The target is an acyl carrier protein from Arenibacter.

Target sequence: MKESIIQFIKSEISNKKLEDINGDEMLFDSGIIDSLGIMRLIAFIENESQEKIPYQDLTVENFSTVNRIVAYLSHKS

Starting antibody Fv, numbered sequentially along each chain: VH: EVQLAESGGGLVQPGGSLRLSCAASGFSFRVYSMHWVRQVTGNGLEWVSTINSRGTTSYSDSVKGRFTVSRENAKNALFLQINGLRAGDTAVYYCARIQYITFRYFDLWGRGTLVTVSS VL: DIQMTQSPSSLSASLGDRVTITCRASQTIDDDLNWYQQKPGKAPKLLIYGASILQIGVPSRFSGSGSGTDFTLTISSLQPEDFATYYCQQALIGSPWTFGQGTRLEIK

In silico complex, binder last:
């Protein structure tokens, strides 16, 4: 789960080579992901989990870092 | 409880200064972009300033050069230093939290603090 | 900057009425449009984001529609607590965020 999210982020930032992504690194404010990139990440997660993420769960609290995304998905049943 | 609370407003003469504070509680303040929005009596709402989770700031043209936004994440606190105050700066000043994953919107507002610039 | 123009500026209505408020952007903002409710002496409260998505906890009598430049907020059956001022706000990436001038909804 965490590994696949990290690999997807690295592949979708194809014009910027990232060697490491820390699980606690801010995804948006650091320039790692733009708005198009986050839409692609959400679609990837929905495809991998076969579940739609409700709009109310698409929050900075849940999606600002890889560790937060993994924690969100772990508590979602 | 998830909330924001502003303070530091008051009556000030033209050219004066104030420091506004916003106390956040009940959420992970450090990961959010935080905003100041003001409301001039009879004229509605105006975005003032933004500071993102990494400390990058932006300002509306009407306040640029006079206002400085800052944050102290260890204290869950947002600040706005407002200098060179003019009659047009008289407003209720709100701090606000934004969600921006898919859409951008202010989902949490403080109660506001009134700044009055007397002539 | 993107100008947001609300119509009407004020509106009188009776309990149970269907109320419609419009908002026009000076250029396309896709569906990056939010609606807020504000009662006297209180902070704005988010009702709708993304033109049509209802914020959690907001009654289903509120709905939003539109895209591009023309947007509508509808209250299907007006309740006593709905008498307030309503603001639209554009949230387009790359533009300073701007609000409509407000629509004051009053009891008839």
């Amino acid at each position: 789960m965490k590994e696949s999210i990290i690999q997807f982020i690295k592949s979708e930032i194809s014009n910027k080579k990232l060697e490491d992504i820390n699980g606690d690194e801010m995804l948006f404010d650091s320039g790692i992901i733009d708005s198009l990139g986050i839409m692609r990440l959400i679609a990837f997660i929905e495809n991998e989990s076969q579940e739609k993420i409700p709009y109310q769960d698409l929050t900075v609290e849940n999606f600002s870092t890889v560790n937060r995304i993994v924690a969100y998905l772990s508590h979602k049943s | 409880e998830v909330q924001l609370a502003e303070s530091g407003g008051g009556l000030v003469q033209p050219g004066g200064s104030l420091r506004l504070s916003c106390a956040a509680s009940g959420f992970s303040f450090r990961v959010y972009s935080m905003h100041w929005v003001r409301q001039v009596t009879g004229n509605g709402l105006e975005w003032v300033s933004t500071i993102n989770s990494r400390g990058t700031t932006s300002y509306s043209d009407s306040v640029k050069g006079r206002f400085t936004v800052s944050r102290e994440n260890a204290k869950n606190a947002l600040f706005l230093q407002i200098n060179g105050l003019r009659a047009g700066d008289t407003a209720v000043y709100y701090c606000a939290r934004i969600q921006y994953i898919t859409f951008r919107y202010f989902d949490l507002w403080g109660r506001g603090t009134l700044v009055t610039v007397s002539s | 900057d993107i100008q947001m123009t609300q119509s009407p500026s004020s509106l009188s209505a009776s309990l149970g009425d269907r109320v419609t408020i419009t908002c026009r952007a000076s250029q396309t903002i896709d569906d990056d449009l939010n609606w807020y409710q504000q009662k006297p002496g209180k902070a704005p409260k988010l009702l709708i984001y993304g033109a049509s998505i209802l914020q959690i906890g907001v009654p289903s009598r509120f709905s939003g529609s539109g895209s591009g430049t023309d947007f509508t907020l509808t209250i299907s059956s007006l309740q006593p607590e709905d008498f307030a001022t309503y603001y639209c706000q554009q949230a387009l990436i790359g533009s300073p965020w701007t609000f409509g001038q407000g629509t004051r909804l009053e009891i008839k």

All structures and outcomes here are computed rather than measured, with each change judged from a prediction of the interface.

The mutant heavy V31T is predicted to bind far worse than the starting design. V31, in CDR-H1, lies against target M26, V60 and R68, whereas the mutant has no reliable pose. Threonine has nearly the shape of valine, so the likely cost is a hydroxyl placed against a largely nonpolar patch.

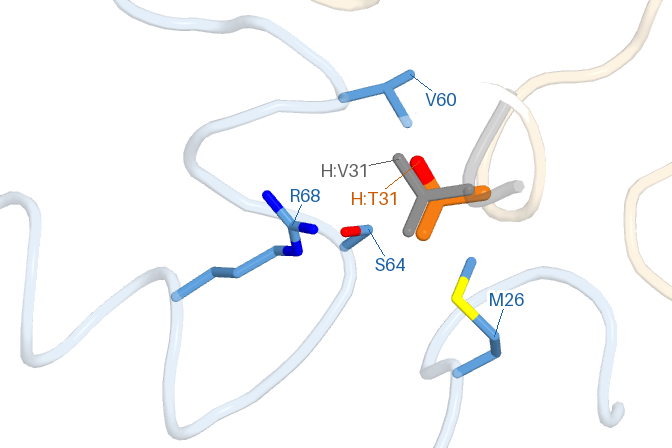
Heavy V31T overlaid on the earlier pose near target M26, V60 and R68, with the old side chain gray, the new one orange and target residues blue. Throughout, dashed lines are the polar contacts of just the one model drawn; some don't hold up in repeat predictions, and the text doesn't count them.

Heavy R54I ranks better and becomes the best design so far. In CDR-H2, the arginine rests on target D29 and S30 without a salt bridge. Isoleucine keeps D29 and trades S30 for target M26, which neighboring heavy S53 now also touches. A compact hydrophobic group may suit the methionine better than a long, charged one.

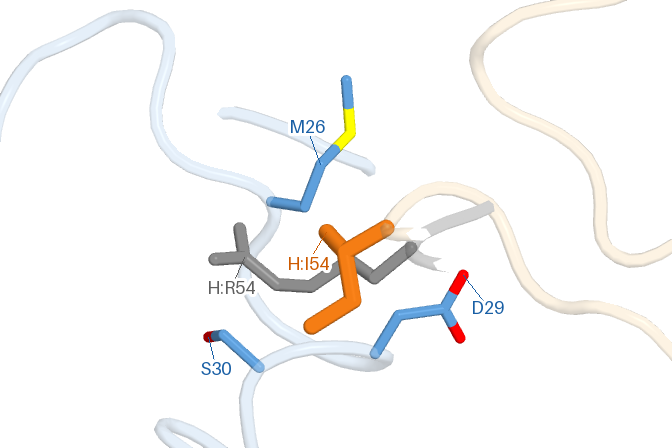
Heavy R54I with target M26, D29 and S30.

Added to that design, heavy S53Y/light Y49M ranks far worse. Heavy S53 hydrogen-bonds to target D29 through both backbone and side chain, and light Y49, a framework residue, touches target Y55. The mutant cannot be placed with confidence, and either crowding at D29 or the loss of an aromatic contact could be responsible.

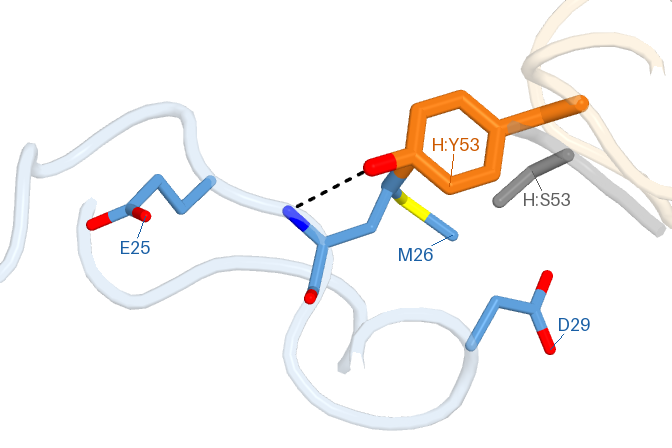
Heavy S53Y with target E25, M26 and D29.

Heavy S53H/I101L is predicted to be strongly deleterious. Besides removing the serine hydroxyl, it reshapes the CDR-H3 residue that sits among target F28, I38, L58, V60 and F63. Leucine is similarly hydrophobic but branches differently and may fit less well, though no dependable pose emerges and the replacements cannot be separated.

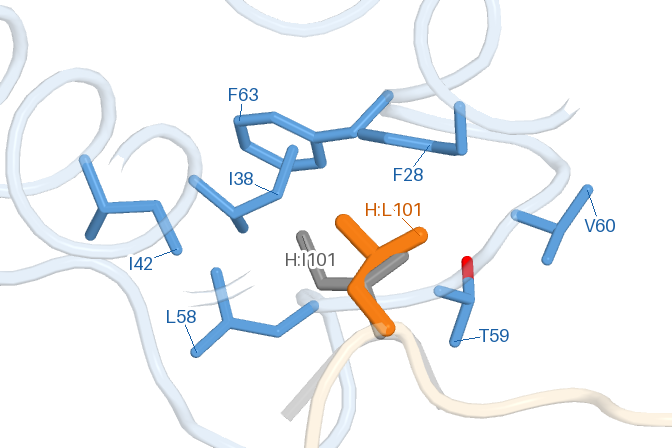
Heavy I101L with target F28, I38, L58, V60 and F63.

With heavy S53G/Y100I, predicted binding is far weaker. Glycine has no side chain to offer target D29, and isoleucine replaces a CDR-H3 ring that here lies along target Y55, Q56 and T59. Either loss might explain why the model finds no convincing pose.

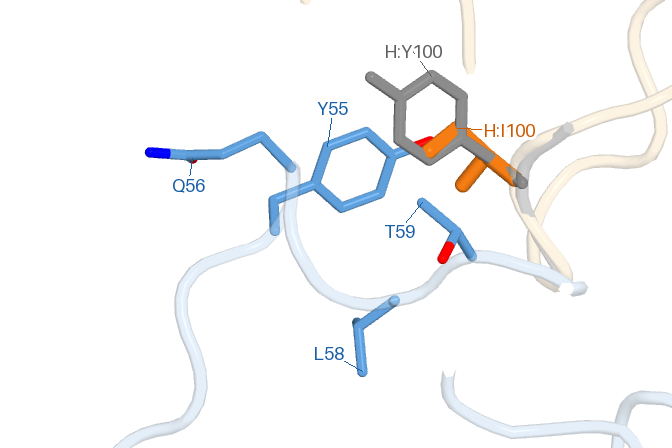
Heavy Y100I with target Y55, Q56 and T59.

Heavy V31L is predicted to be neutral and is not kept. Leucine retains target M26 and R68 but exchanges V60 for E61. Heavy T102 settles against target L58, while heavy S28 loses a backbone hydrogen bond to target E61 and heavy Y32 stops packing against it. The gains and losses seem to balance, suggesting room for a larger aliphatic residue at 31.

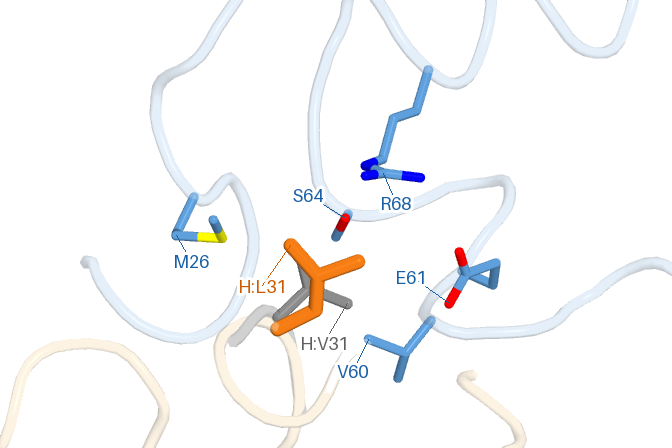
Heavy V31L with target M26, V60, E61 and R68.

Heavy Q99E ranks far below the best design so far. This CDR-H3 glutamine touches target T59 and hydrogen-bonds to the backbone of V60; the mutant yields no trustworthy pose. Glutamate is similar in size, so its charge, brought toward a face bearing target D29 and E61, or its inability to donate a side-chain hydrogen bond is the probable cause.

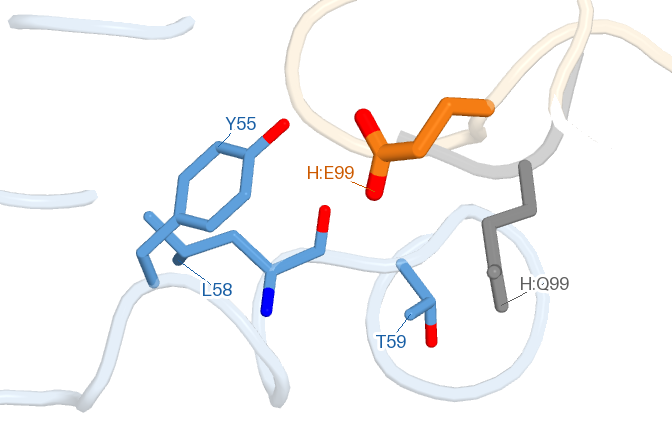
Heavy Q99E overlaid on the earlier pose near target Y55, L58 and T59.

Heavy S28A/S53K is predicted to bind far more weakly. Alanine removes a CDR-H1 hydroxyl that bonds to target E61, and lysine removes the one that bonds to target D29. Although lysine could in principle pair with aspartate, no well-defined pose results. Every replacement of S53 has fared badly, which implicates the serine, but each came with a second change.

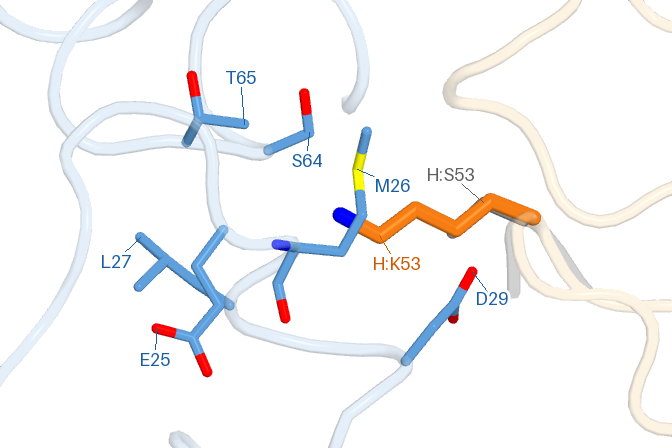
Heavy S53K overlaid on the earlier pose near target E25, M26 and D29.

Heavy R30G/T102G is predicted to bind more tightly, and both replacements are carried forward. Position 30 has no lasting contact as either residue, although in the starting design the arginine lay close to the like charge of target R68. T102 only grazes target M39, I42, Y55 and L58, and G102 brushes I38 and M39. Heavy Y100 gains target I38, while heavy I54 loses target M26 and heavy I101 loses target F28. Less repulsion or a more adaptable CDR-H3 could each account for the gain.

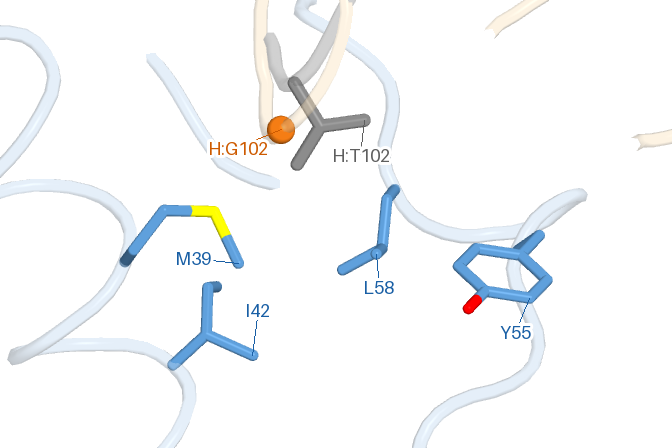
Heavy T102G with target M39, I42, Y55 and L58.

On this new background, heavy V31G/G102R ranks far worse. Glycine hardly reaches target M26 and V60 and gives up R68, while the arginine merely skims target M39, Y55 and L58. Heavy S28 loses its hydrogen bonds to target E61, and heavy Y100 leaves target I38. Emptying the site at 31 and bringing a charge to a hydrophobic edge are both plausible costs.

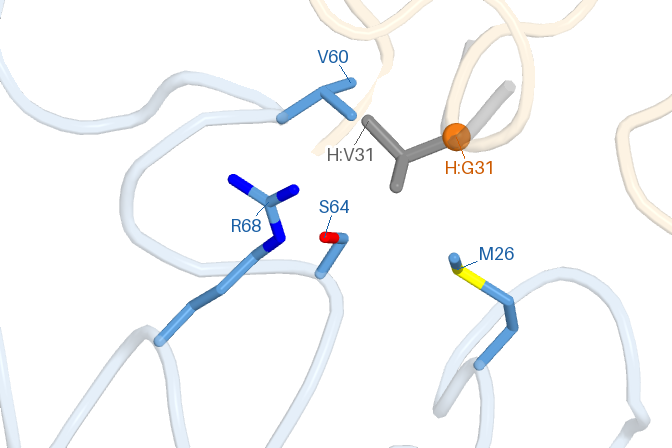
Heavy V31G with target M26, V60 and R68.

The replacement heavy I101P is predicted to be highly deleterious. Proline keeps target I38, L58 and T59 but no longer reaches I42, V60 or F63. CDR-H1 also loosens, losing hydrogen bonds to target E61 and the contact between heavy V31 and target R68. The short ring apparently underfills the hydrophobic site and may distort the loop.

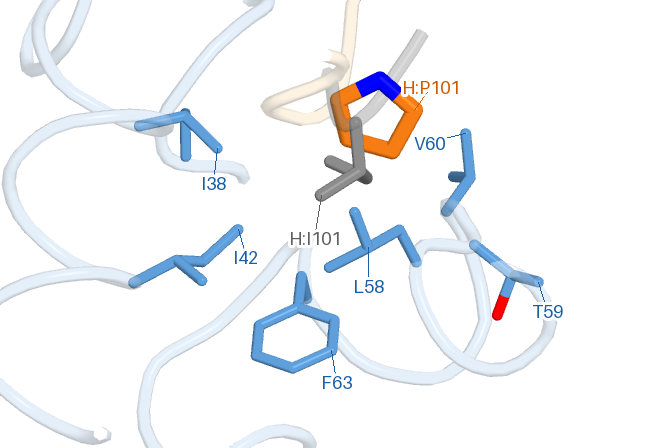
Heavy I101P with target I38, I42, L58, V60 and F63.

Heavy I98P/Q99S is predicted to bind much worse. I98 has only a glancing contact with target V60, whereas Q99 packs against target T59 and bonds to the V60 backbone. Neither new residue holds a contact, and the antibody adopts another pose. Serine may be too short, or proline may bend the base of CDR-H3.

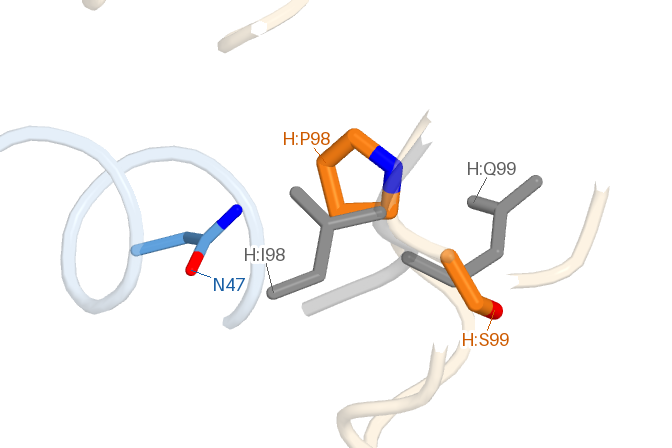
Heavy I98P/Q99S near target N47, with the earlier binder overlaid on the mutant's pose.

Heavy V31I/F106L ranks better and takes over as the best design so far. Isoleucine keeps target M26, V60 and R68 and adds E61, while position 106 in CDR-H3 has no steady contact before or after. Light Y49 gains target Y55, although heavy S28 loses its backbone bond to target E61 and heavy I101 loses target I38. Fuller packing at 31 is a reasonable explanation, but an indirect effect of L106 is also possible.

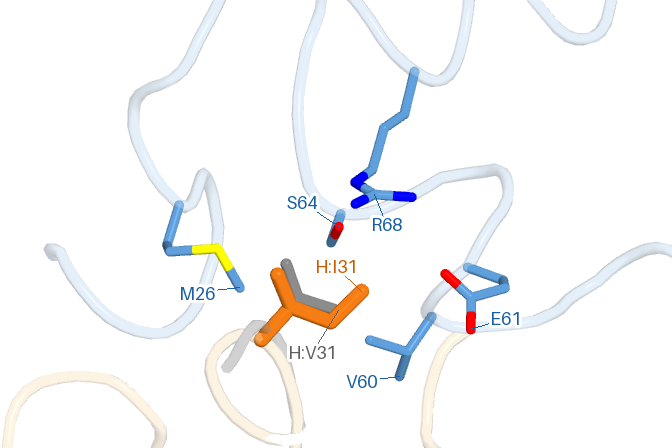
Heavy V31I with target M26, V60, E61 and R68.

Heavy F27R is predicted to bind more weakly than that design. Neither side chain makes steady contact with the target. Target E61 gains a salt bridge to heavy R97, a hydrogen bond to heavy Q99 and packing with heavy Y32, but loses heavy I31, and light Y49 leaves target Y55. These shifts do not clearly explain the result; F27 may support CDR-H1 from within.

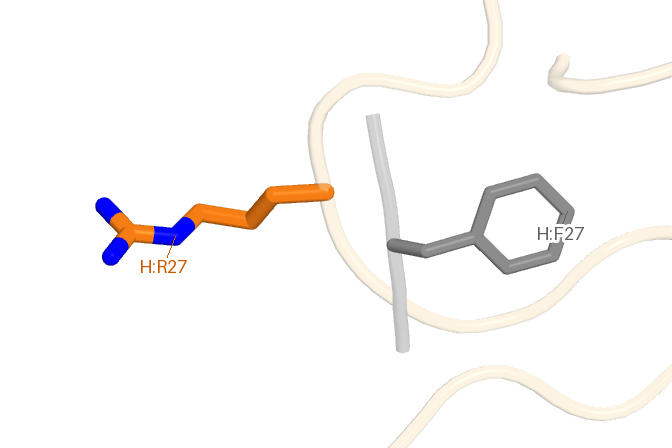
Heavy F27R, with the earlier binder overlaid on the mutant's pose and no target residue close enough to draw.

Heavy Y100F ranks worse. Both rings lie against target F28, I38 and V60; heavy I101 regains target F28, and light Y49 loses target Y55. The contacts give no clear reason. Y100 hydrogen-bonded to target D29 in the starting design, so its hydroxyl may still help, although that bond is not evident in the best design so far.

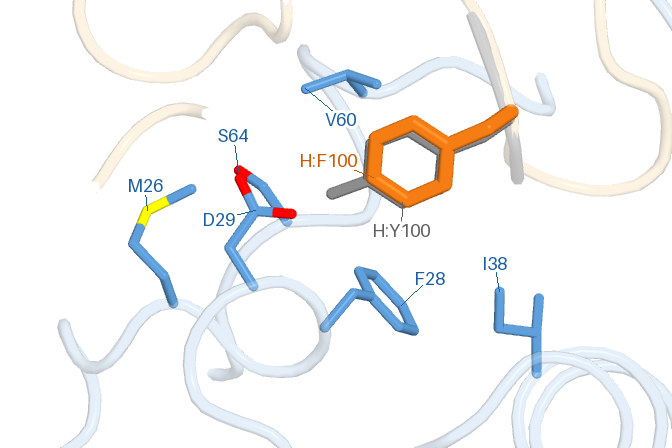
Heavy Y100F with target F28, D29, I38 and V60.

For heavy F27V/Y32M, the prediction is far weaker binding. Position 27 remains out of contact, but where Y32 rests on target V60, methionine meets target F8 and E12 in a different pose. Removing two aromatic residues may leave CDR-H1 unable to hold its shape.

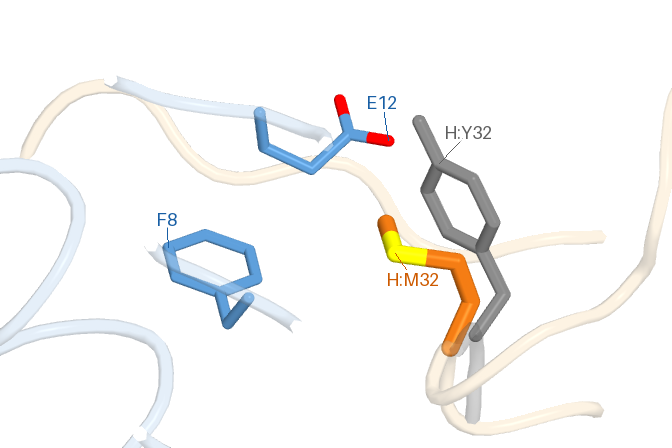
Heavy Y32M near target F8 and E12, with the earlier binder overlaid on the mutant's pose.

Heavy Y32L/Y100R ranks far worse. Leucine preserves the contact with target V60, but arginine abandons target F28, I38 and V60 for Y55 and a hydrogen bond to the L58 backbone. Heavy I101 picks up target F28 and I38 while losing T59, and heavy Q99 now bonds to target V60 through its backbone instead of its side chain. Loss of the ring at 100 is the more visible change, though L32 may contribute.

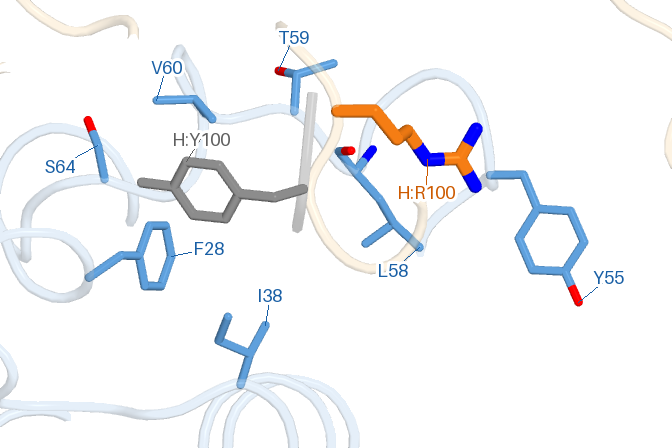
Heavy Y100R with target F28, I38, Y55, L58 and V60.

Heavy I31L/I54Q is predicted to bind far worse. The antibody relocates: position 31 moves from target M26, V60, E61 and R68 to Q7, F8 and E12, and position 54 leaves target D29 to bond with the M1 backbone. Leucine was tolerated at 31 earlier, which casts suspicion on glutamine, but the background has since changed.

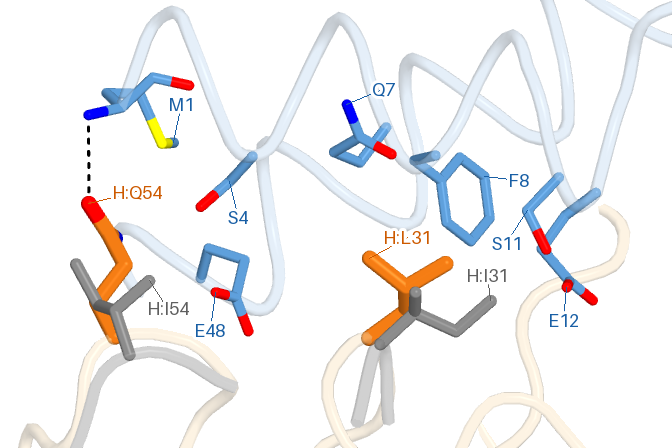
Heavy I31L/I54Q near target M1, Q7, F8 and E12, with the earlier binder overlaid on the mutant's pose.

The best design overall carries heavy R30G/V31I/R54I/T102G/F106L. It ranks far better than the start, and its interface is predicted with confidence.

Final sequence: VH: EVQLAESGGGLVQPGGSLRLSCAASGFSFGIYSMHWVRQVTGNGLEWVSTINSIGTTSYSDSVKGRFTVSRENAKNALFLQINGLRAGDTAVYYCARIQYIGFRYLDLWGRGTLVTVSS VL: DIQMTQSPSSLSASLGDRVTITCRASQTIDDDLNWYQQKPGKAPKLLIYGASILQIGVPSRFSGSGSGTDFTLTISSLQPEDFATYYCQQALIGSPWTFGQGTRLEIK

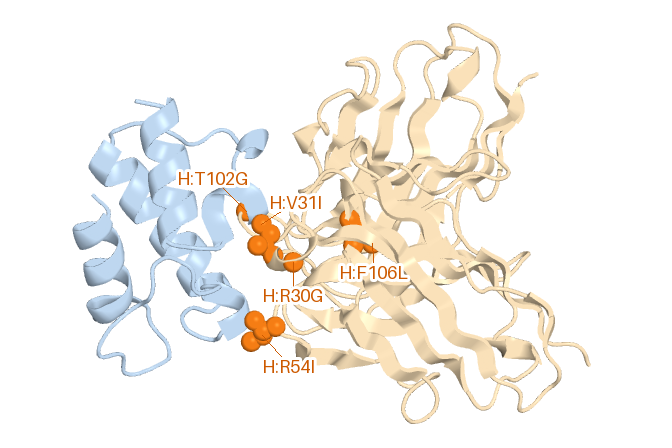
The final complex, with the target pale blue, the binder pale orange and side chains that differ from the start as orange spheres.

The predictions favor a binder that covers the target's hydrophobic surface with CDR-H3: tyrosine at heavy 100 against target F28, I38 and V60, isoleucine at heavy 101 against target L58, T59, V60 and F63, and neutral glutamine at heavy 99 bonding to the target V60 backbone. Heavy 31 needs a branched aliphatic residue for target M26, V60 and R68, with heavy Y32 alongside. Target D29 appears best served by the small hydroxyl of heavy S53, with isoleucine preferred to arginine at heavy 54. Heavy F103, light Y49 and light I53 cover target Y55. Glycines at heavy 30 and 102 and leucine at heavy 106 belong to favored pairs, though their separate contributions are unknown.

The predictions argue against threonine at heavy 31, glutamate at 99, proline at 101, phenylalanine at 100 and arginine in place of heavy F27, even though that residue makes no steady contact with the target. On the weaker evidence of paired replacements, heavy S53 and Y32 are also best left alone.